Scientist: One glutamate stands out at this site, a charged residue on a target helix, right beside a patch of isoleucines and a methionine. The target is a YcfA family protein from the Terrabacteria group, possibly just one domain of it, and the binder is a nanobody.

The target sequence: MSKREKLIKKMRENPKGIRFEEVDNLLVGIGFHRRQPRKGSSHYIYRMGPHKLVIKRENPVKPVYIKEAIEIIDLIEKGENLNE

The starting nanobody: DVQLVESGGGLVQAGGSLRVSCAASGRTDNVFTYGWFRQAPGKEREFVAAIFVLSGKIYYADSVKGRFTISRDSAKNTVYLQMNSLKPEDTAVYYCAAGVNFLVKNRANPRNYNYWGQGTQVTVSS

Numbering runs sequentially along each chain, with no antibody scheme. How do the two meet?

Colleague: Every structure and outcome here is a prediction, with no binding measurement behind it. That glutamate is the target's Glu77, which hydrogen-bonds with Ser55 and Tyr59 in the binder's CDR2 loop. From CDR3, Phe102 rests on the neighbouring greasy patch, while CDR1 reaches the target's Arg4. Each variant is compared with the baseline, the best design so far.

Scientist: What does valine 53 to phenylalanine do in CDR2?

Colleague: It is a far poorer predicted binder, so the starting design stays. Val53 lies against the target's Glu5, whereas with phenylalanine the complex cannot be placed reliably. The ring may be too bulky, but there are no trustworthy new contacts to check that against.

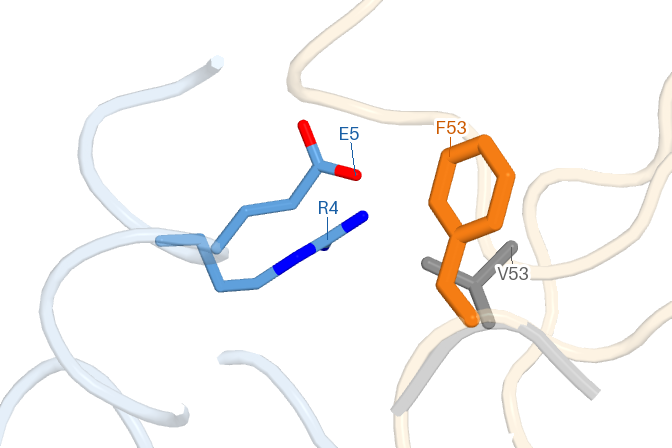
Valine 53 to phenylalanine near Arg4 and Glu5, with the old side chain gray, the new one orange and target residues blue. Dashes in these pictures mark polar contacts in a single prediction; the text counts only contacts that most of the models share.

Scientist: How about tyrosine 59 to asparagine in CDR2, with leucine 103 to tyrosine in CDR3?

Colleague: That is a predicted gain, and both mutations enter the baseline. Leu103 touches only the target's Met48, while the larger tyrosine also covers Gly49 and Leu82. Asn59 gives up the hydrogen bond to Glu77's backbone, but the binder's Leu54 backbone now bonds to that glutamate. Neither mutation can take the credit alone.

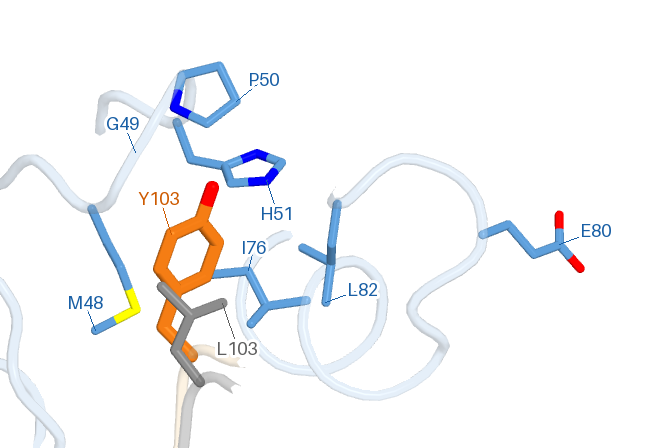
Leucine 103 to tyrosine beside the target's Met48, Gly49 and Leu82.

Scientist: Within CDR3, what about phenylalanine 102 to isoleucine and arginine 107 to asparagine?

Colleague: The variant scores far below the baseline. Phe102 spans the target's Ile30, Met48, Ile73, Ile76 and Glu77, and isoleucine misses Ile73. In this baseline Arg107 hydrogen-bonds to the backbone of Ile76 and Glu77, whereas the shorter asparagine holds nothing. The binder's Tyr103 also leaves Met48 and Gly49, so the damage could have several sources.

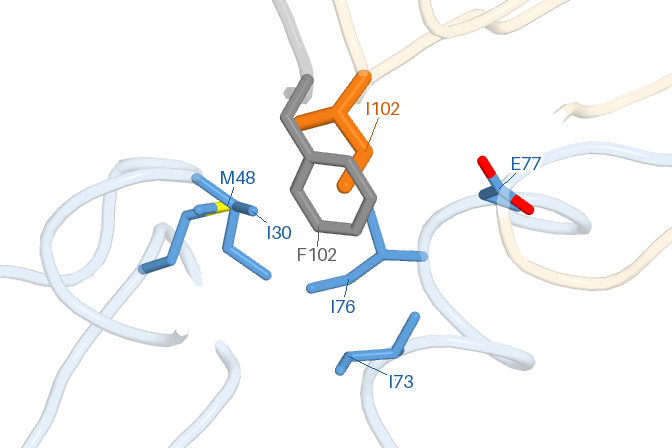
Phenylalanine 102 to isoleucine among the target's Ile30, Met48, Ile73, Ile76 and Glu77.

Scientist: Take serine 55 to glutamate, plus valine 104 to threonine in CDR3.

Colleague: Together they bring a large predicted loss. Ser55 bonds to the target's Glu77 through both side chain and backbone. Glutamate keeps only the backbone bond and puts negative charge beside Asp74 and Glu77, while the binder's Leu54 loses Arg12 and Ile73. Position 104 only grazes the target either way, so repulsion is the likelier cause.

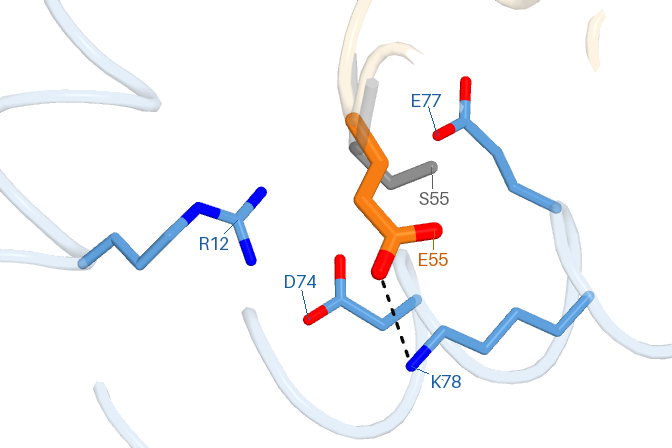
Serine 55 to glutamate near the target's Asp74 and Glu77.

Scientist: And leucine 54 to valine, by itself in CDR2?

Colleague: It is predicted to bind much more weakly. Leu54 nestles against the target's Arg4, Ile30 and Ile73, with backbone hydrogen bonds to Arg12 and Glu77. Valine loses those bonds and touches Ile8 and Glu77 instead. Both side chains are hydrophobic, which suggests that reach and shape matter here too.

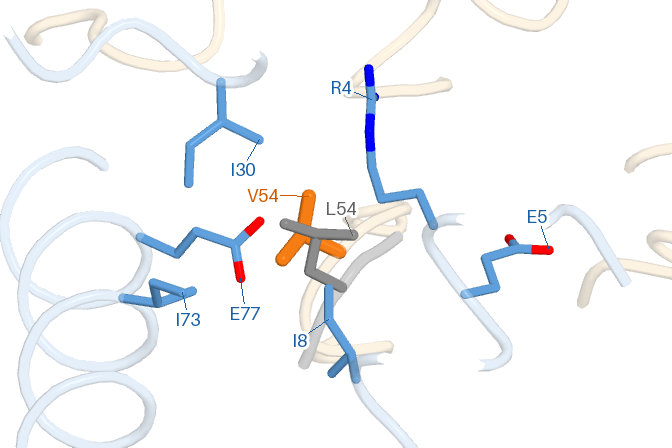
Leucine 54 to valine amid the target's Arg4, Ile8, Ile30, Ile73 and Glu77.

Scientist: Further along that loop, what comes of lysine 57 to tyrosine?

Colleague: A better predicted binder, which becomes the baseline. Lys57 has no lasting contact, but tyrosine lies against the target's Lys78, and the binder's Ser55 regains a contact with Asp74. An aromatic ring can rest on a lysine's hydrocarbon stem without bringing a second positive charge, which plausibly explains the gain.

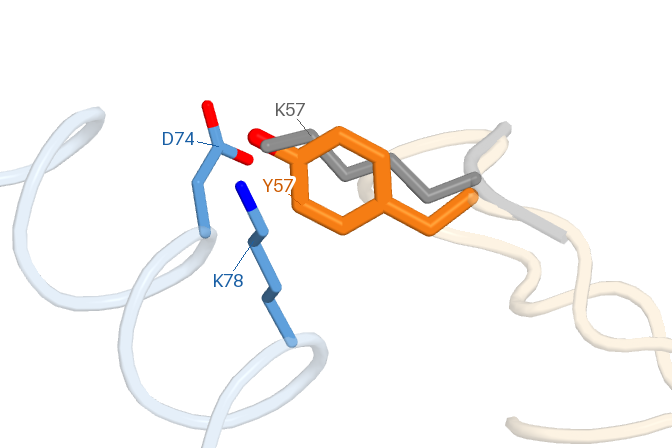
Lysine 57 to tyrosine beside the target's Asp74 and Lys78.

Scientist: Suppose CDR2 takes phenylalanine 52 to valine and valine 53 to isoleucine.

Colleague: The pair scores about level with the baseline and is not kept. Val52 still touches the target's Glu77, though it drops Asn81, and Ile53 meets Glu5 as valine does. The ring at 52 looks dispensable, and position 53 seems to accept modest growth.

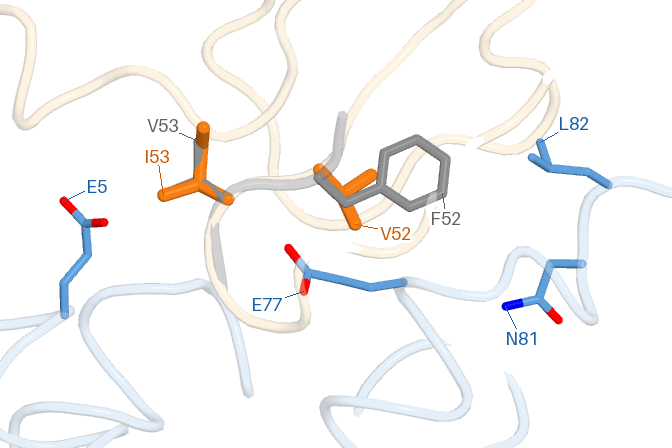
Phenylalanine 52 to valine and valine 53 to isoleucine near the target's Glu5, Glu77 and Asn81.

Scientist: What about glycine 99 to isoleucine, at the start of CDR3?

Colleague: Predicted binding is essentially unchanged, so glycine stays. Neither residue engages the target, and the added hydrophobic bulk has nothing there to cover.

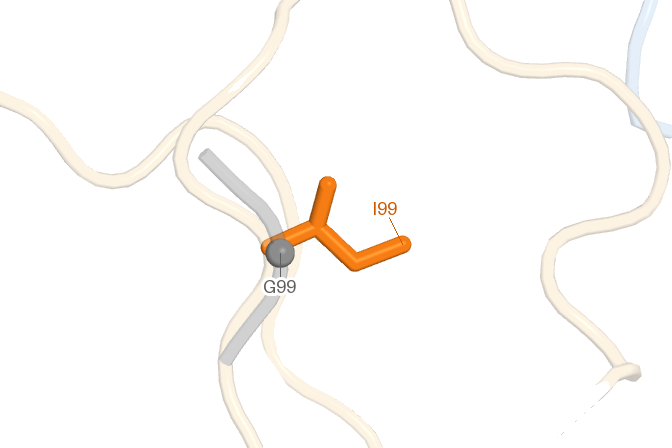
Glycine 99 to isoleucine, with no target residue near enough to draw.

Scientist: How does tyrosine 57 to asparagine fare with tyrosine 103 to leucine?

Colleague: It scores below the baseline. Asn57 only brushes the target's Asp74 and Lys78, replacing the ring's contact with that lysine. Tyr103 here covers Met48, Gly49, Ile76 and Glu80, of which leucine keeps Met48 and Glu80. Both positions shed contact, and this variant alone cannot apportion the loss.

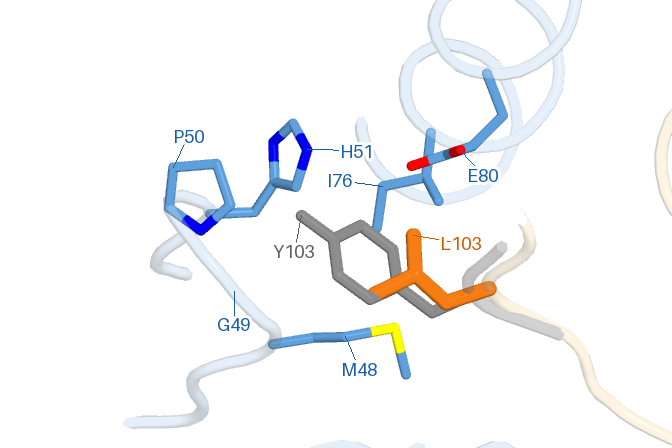
Tyrosine 103 to leucine near the target's Met48, Gly49, Ile76 and Glu80.

Scientist: And tyrosine 57 to asparagine with phenylalanine 102 to leucine?

Colleague: That makes a poorer predicted binder. Asn57 lets go of the target's Lys78, and Leu102 misses Ile73, just as isoleucine does. The binder's Tyr103 picks up Pro50 and His51, evidently without making up the difference. Either missing ring could be responsible.

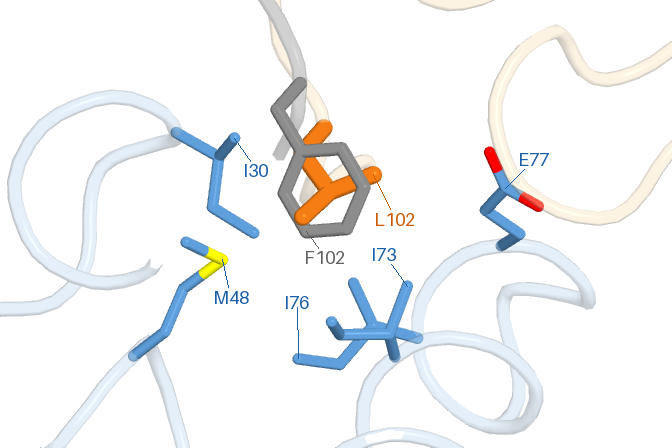
Phenylalanine 102 to leucine against the target's Ile30, Met48, Ile73, Ile76 and Glu77.

Scientist: Later in CDR3, what follows from arginine 107 to glutamine and alanine 108 to valine?

Colleague: Neither a predicted gain nor a loss, so the baseline stands. In this baseline Arg107 merely leans on the target's Asn81, which glutamine hardly reaches, and position 108 stays clear of the target. The binder's Tyr57 and Asn59 gain contacts with Asn81, perhaps compensating. The arginine's charge does not appear essential here.

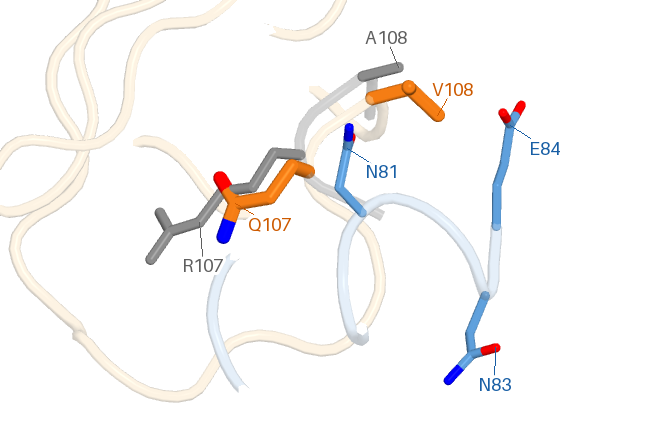
Arginine 107 to glutamine and alanine 108 to valine near the target's Asn81, Asn83 and Glu84.

Scientist: Consider phenylalanine 32 to tyrosine in CDR1, together with tyrosine 57 to lysine.

Colleague: This variant is predicted to bind more weakly. Tyr32 keeps the phenylalanine's contacts with the target's Arg4 and Ile30, and adds a hydrogen bond to Arg4. Lys57, however, loses Lys78. Since that undoes a mutation that helps by itself, it is the natural suspect, and the new bond's worth remains unclear.

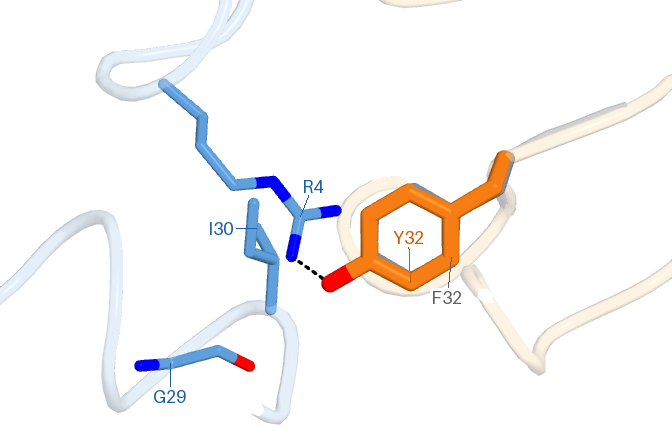
Phenylalanine 32 to tyrosine beside the target's Arg4 and Ile30.

Scientist: What happens with leucine 54 to glutamate?

Colleague: The predicted loss is large. Glutamate forms a salt bridge with the target's Arg4, touches Ile8 and keeps the backbone bond to Arg12, but abandons Ile30 and Ile73. Valine loses the same two isoleucines, so covering them seems to matter more than pairing charges.

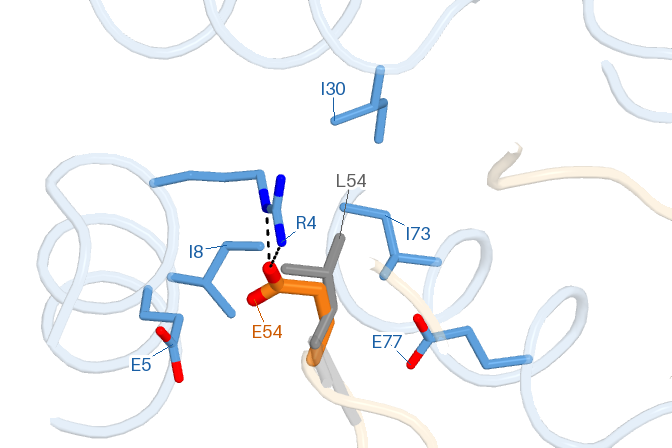
Leucine 54 to glutamate among the target's Arg4, Ile8, Ile30 and Ile73.

Scientist: What of valine 31 to isoleucine in CDR1, with tyrosine 103 to leucine?

Colleague: It scores roughly even with the baseline and is set aside. Position 31 holds no target residue either way, and Leu103 keeps only Met48 of the tyrosine's contacts. So the wider coverage seems optional, which points to position 57 as the trouble when Leu103 is paired with Asn57.

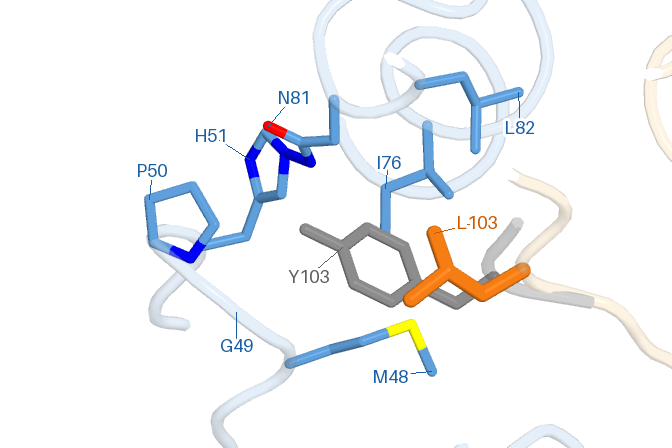
Tyrosine 103 to leucine near the target's Met48, Gly49 and Ile76.

Scientist: How about serine 55 to histidine, plus asparagine 106 to arginine in CDR3?

Colleague: The result is a poorer predicted binder. His55 touches the target's Arg12 and Asp74 but loses the side-chain bond to Glu77, and the binder's Leu54 slips off Ile30 and Ile73. Arg106 also drops the asparagine's contact with Glu84. As with glutamate, a bigger residue at 55 may unsettle its neighbour, though neither substitution appears alone.

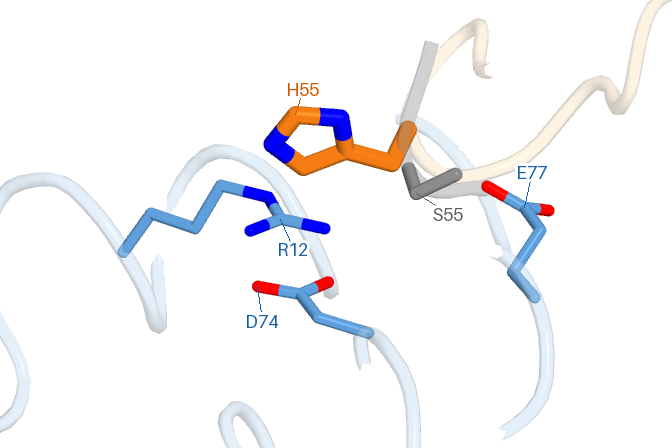
Serine 55 to histidine beside the target's Arg12, Asp74 and Glu77.

Scientist: And phenylalanine 102 to leucine combined with tyrosine 103 to glycine?

Colleague: That combination scores below the baseline. Leu102 again falls short of the target's Ile73. Glycine, lacking a side chain, gives up Met48, Gly49 and Glu80 and only skims Ile76 and Glu77. Less of the hydrophobic patch is covered, and glycine may also loosen the loop.

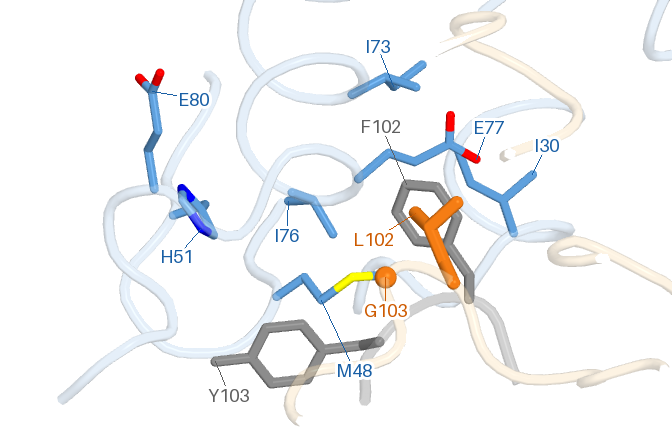
Phenylalanine 102 to leucine and tyrosine 103 to glycine over the target's Met48, Ile73 and Ile76.

Scientist: What does phenylalanine 52 to leucine do alone?

Colleague: It is about as good a predicted binder as the baseline, which stays. Like valine, leucine keeps the target's Glu77 and releases Asn81, so that second contact apparently adds little.

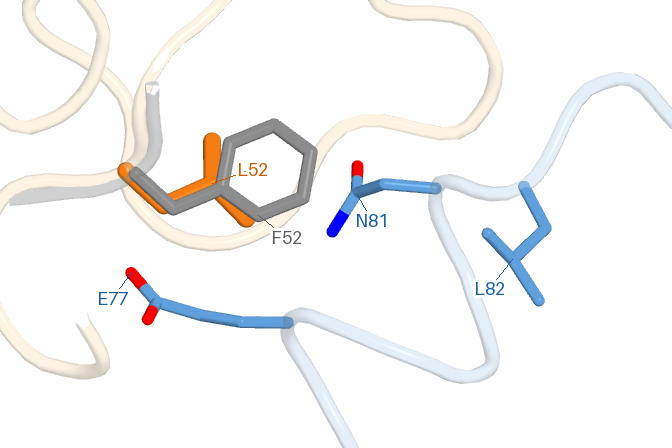
Phenylalanine 52 to leucine near the target's Glu77 and Asn81.

Scientist: And phenylalanine 52 to alanine, with isoleucine 58 to threonine in the same loop?

Colleague: This one is predicted to bind more tightly, and both mutations join the baseline. Ala52 keeps the target's Glu77 and drops Asn81, while position 58 has no stable contact before or after. The contacts do not explain the gain, and it could come from either mutation or both.

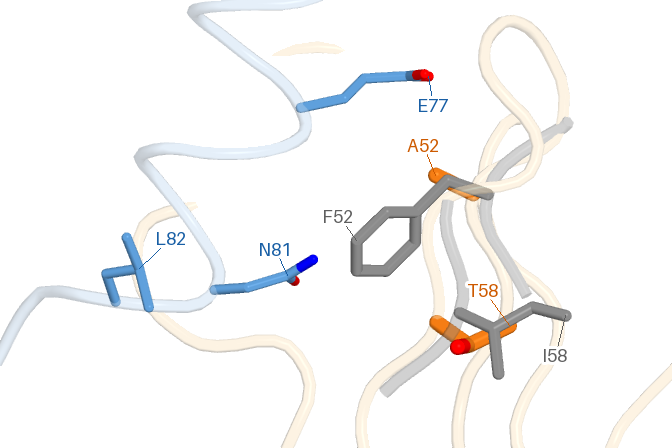
Phenylalanine 52 to alanine and isoleucine 58 to threonine, with the target's Glu77, Asn81 and Leu82.

Scientist: What about tyrosine 103 to arginine with asparagine 106 to isoleucine?

Colleague: There is no clear predicted change, so neither is kept. Arg103 retains the target's Met48 and Ile76, trading Gly49 for a salt bridge with Glu80. Ile106 just grazes Leu82, where asparagine now touches nothing. Arginine's long stem can apparently stand in for the ring, but the charge pair brings no evident benefit.

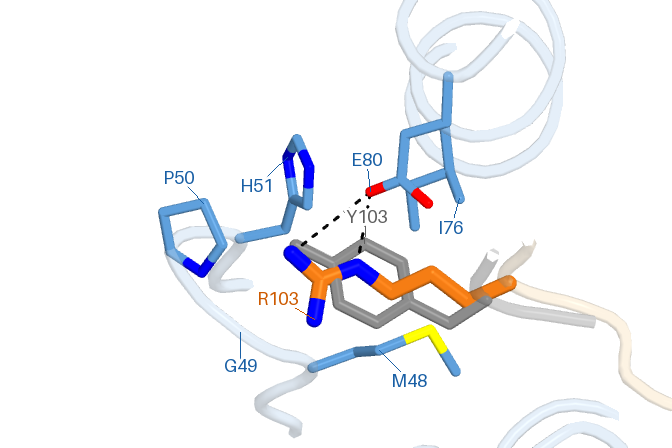
Tyrosine 103 to arginine near the target's Met48, Gly49, Ile76 and Glu80.

Scientist: Which design comes out best overall?

Colleague: The one carrying phenylalanine 52 to alanine, lysine 57 to tyrosine, isoleucine 58 to threonine, tyrosine 59 to asparagine and leucine 103 to tyrosine. It scores far above the start, and its interface is modelled with confidence.

Its sequence: DVQLVESGGGLVQAGGSLRVSCAASGRTDNVFTYGWFRQAPGKEREFVAAIAVLSGYTNYADSVKGRFTISRDSAKNTVYLQMNSLKPEDTAVYYCAAGVNFYVKNRANPRNYNYWGQGTQVTVSS

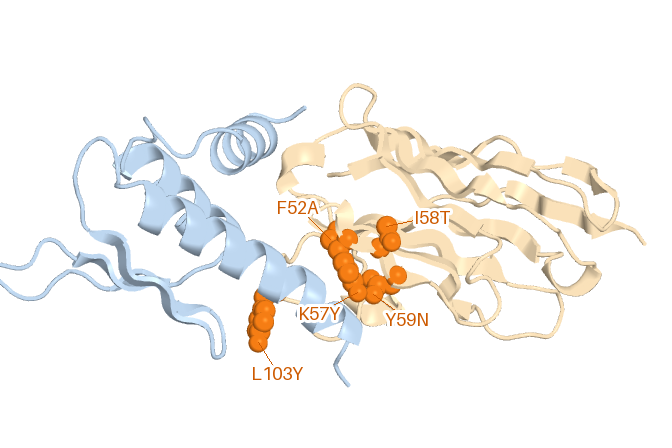
The whole final complex, with the target pale blue, the binder pale orange and side chains that differ from the start as orange spheres.

Scientist: So what does this target want from a binder?

Colleague: The predictions favor well-fitted hydrophobic cover, with hydrogen bonds to the target's Glu77 alongside. The clearest single-mutation evidence supports binder Leu54, reaching Ile73 with its backbone bonded to Arg12 and Glu77, and Tyr57, lying on Lys78. They also favor Phe102 across the hydrophobic patch and a small Ser55 bonded to Glu77, although those positions only change in pairs.

Around that core, the binder's Phe32 covers Arg4 and Ile30, and its framework Arg72 pairs with Glu5. Position 52 can be small, and 103 accepts tyrosine, leucine or arginine against Met48. The predictions argue against a bulky ring at 53, a shorter or charged residue at 54, and negative charge at 55 beside the target's Asp74 and Glu77. Above all, they disfavor trading hydrophobic fit at 54 for a salt bridge.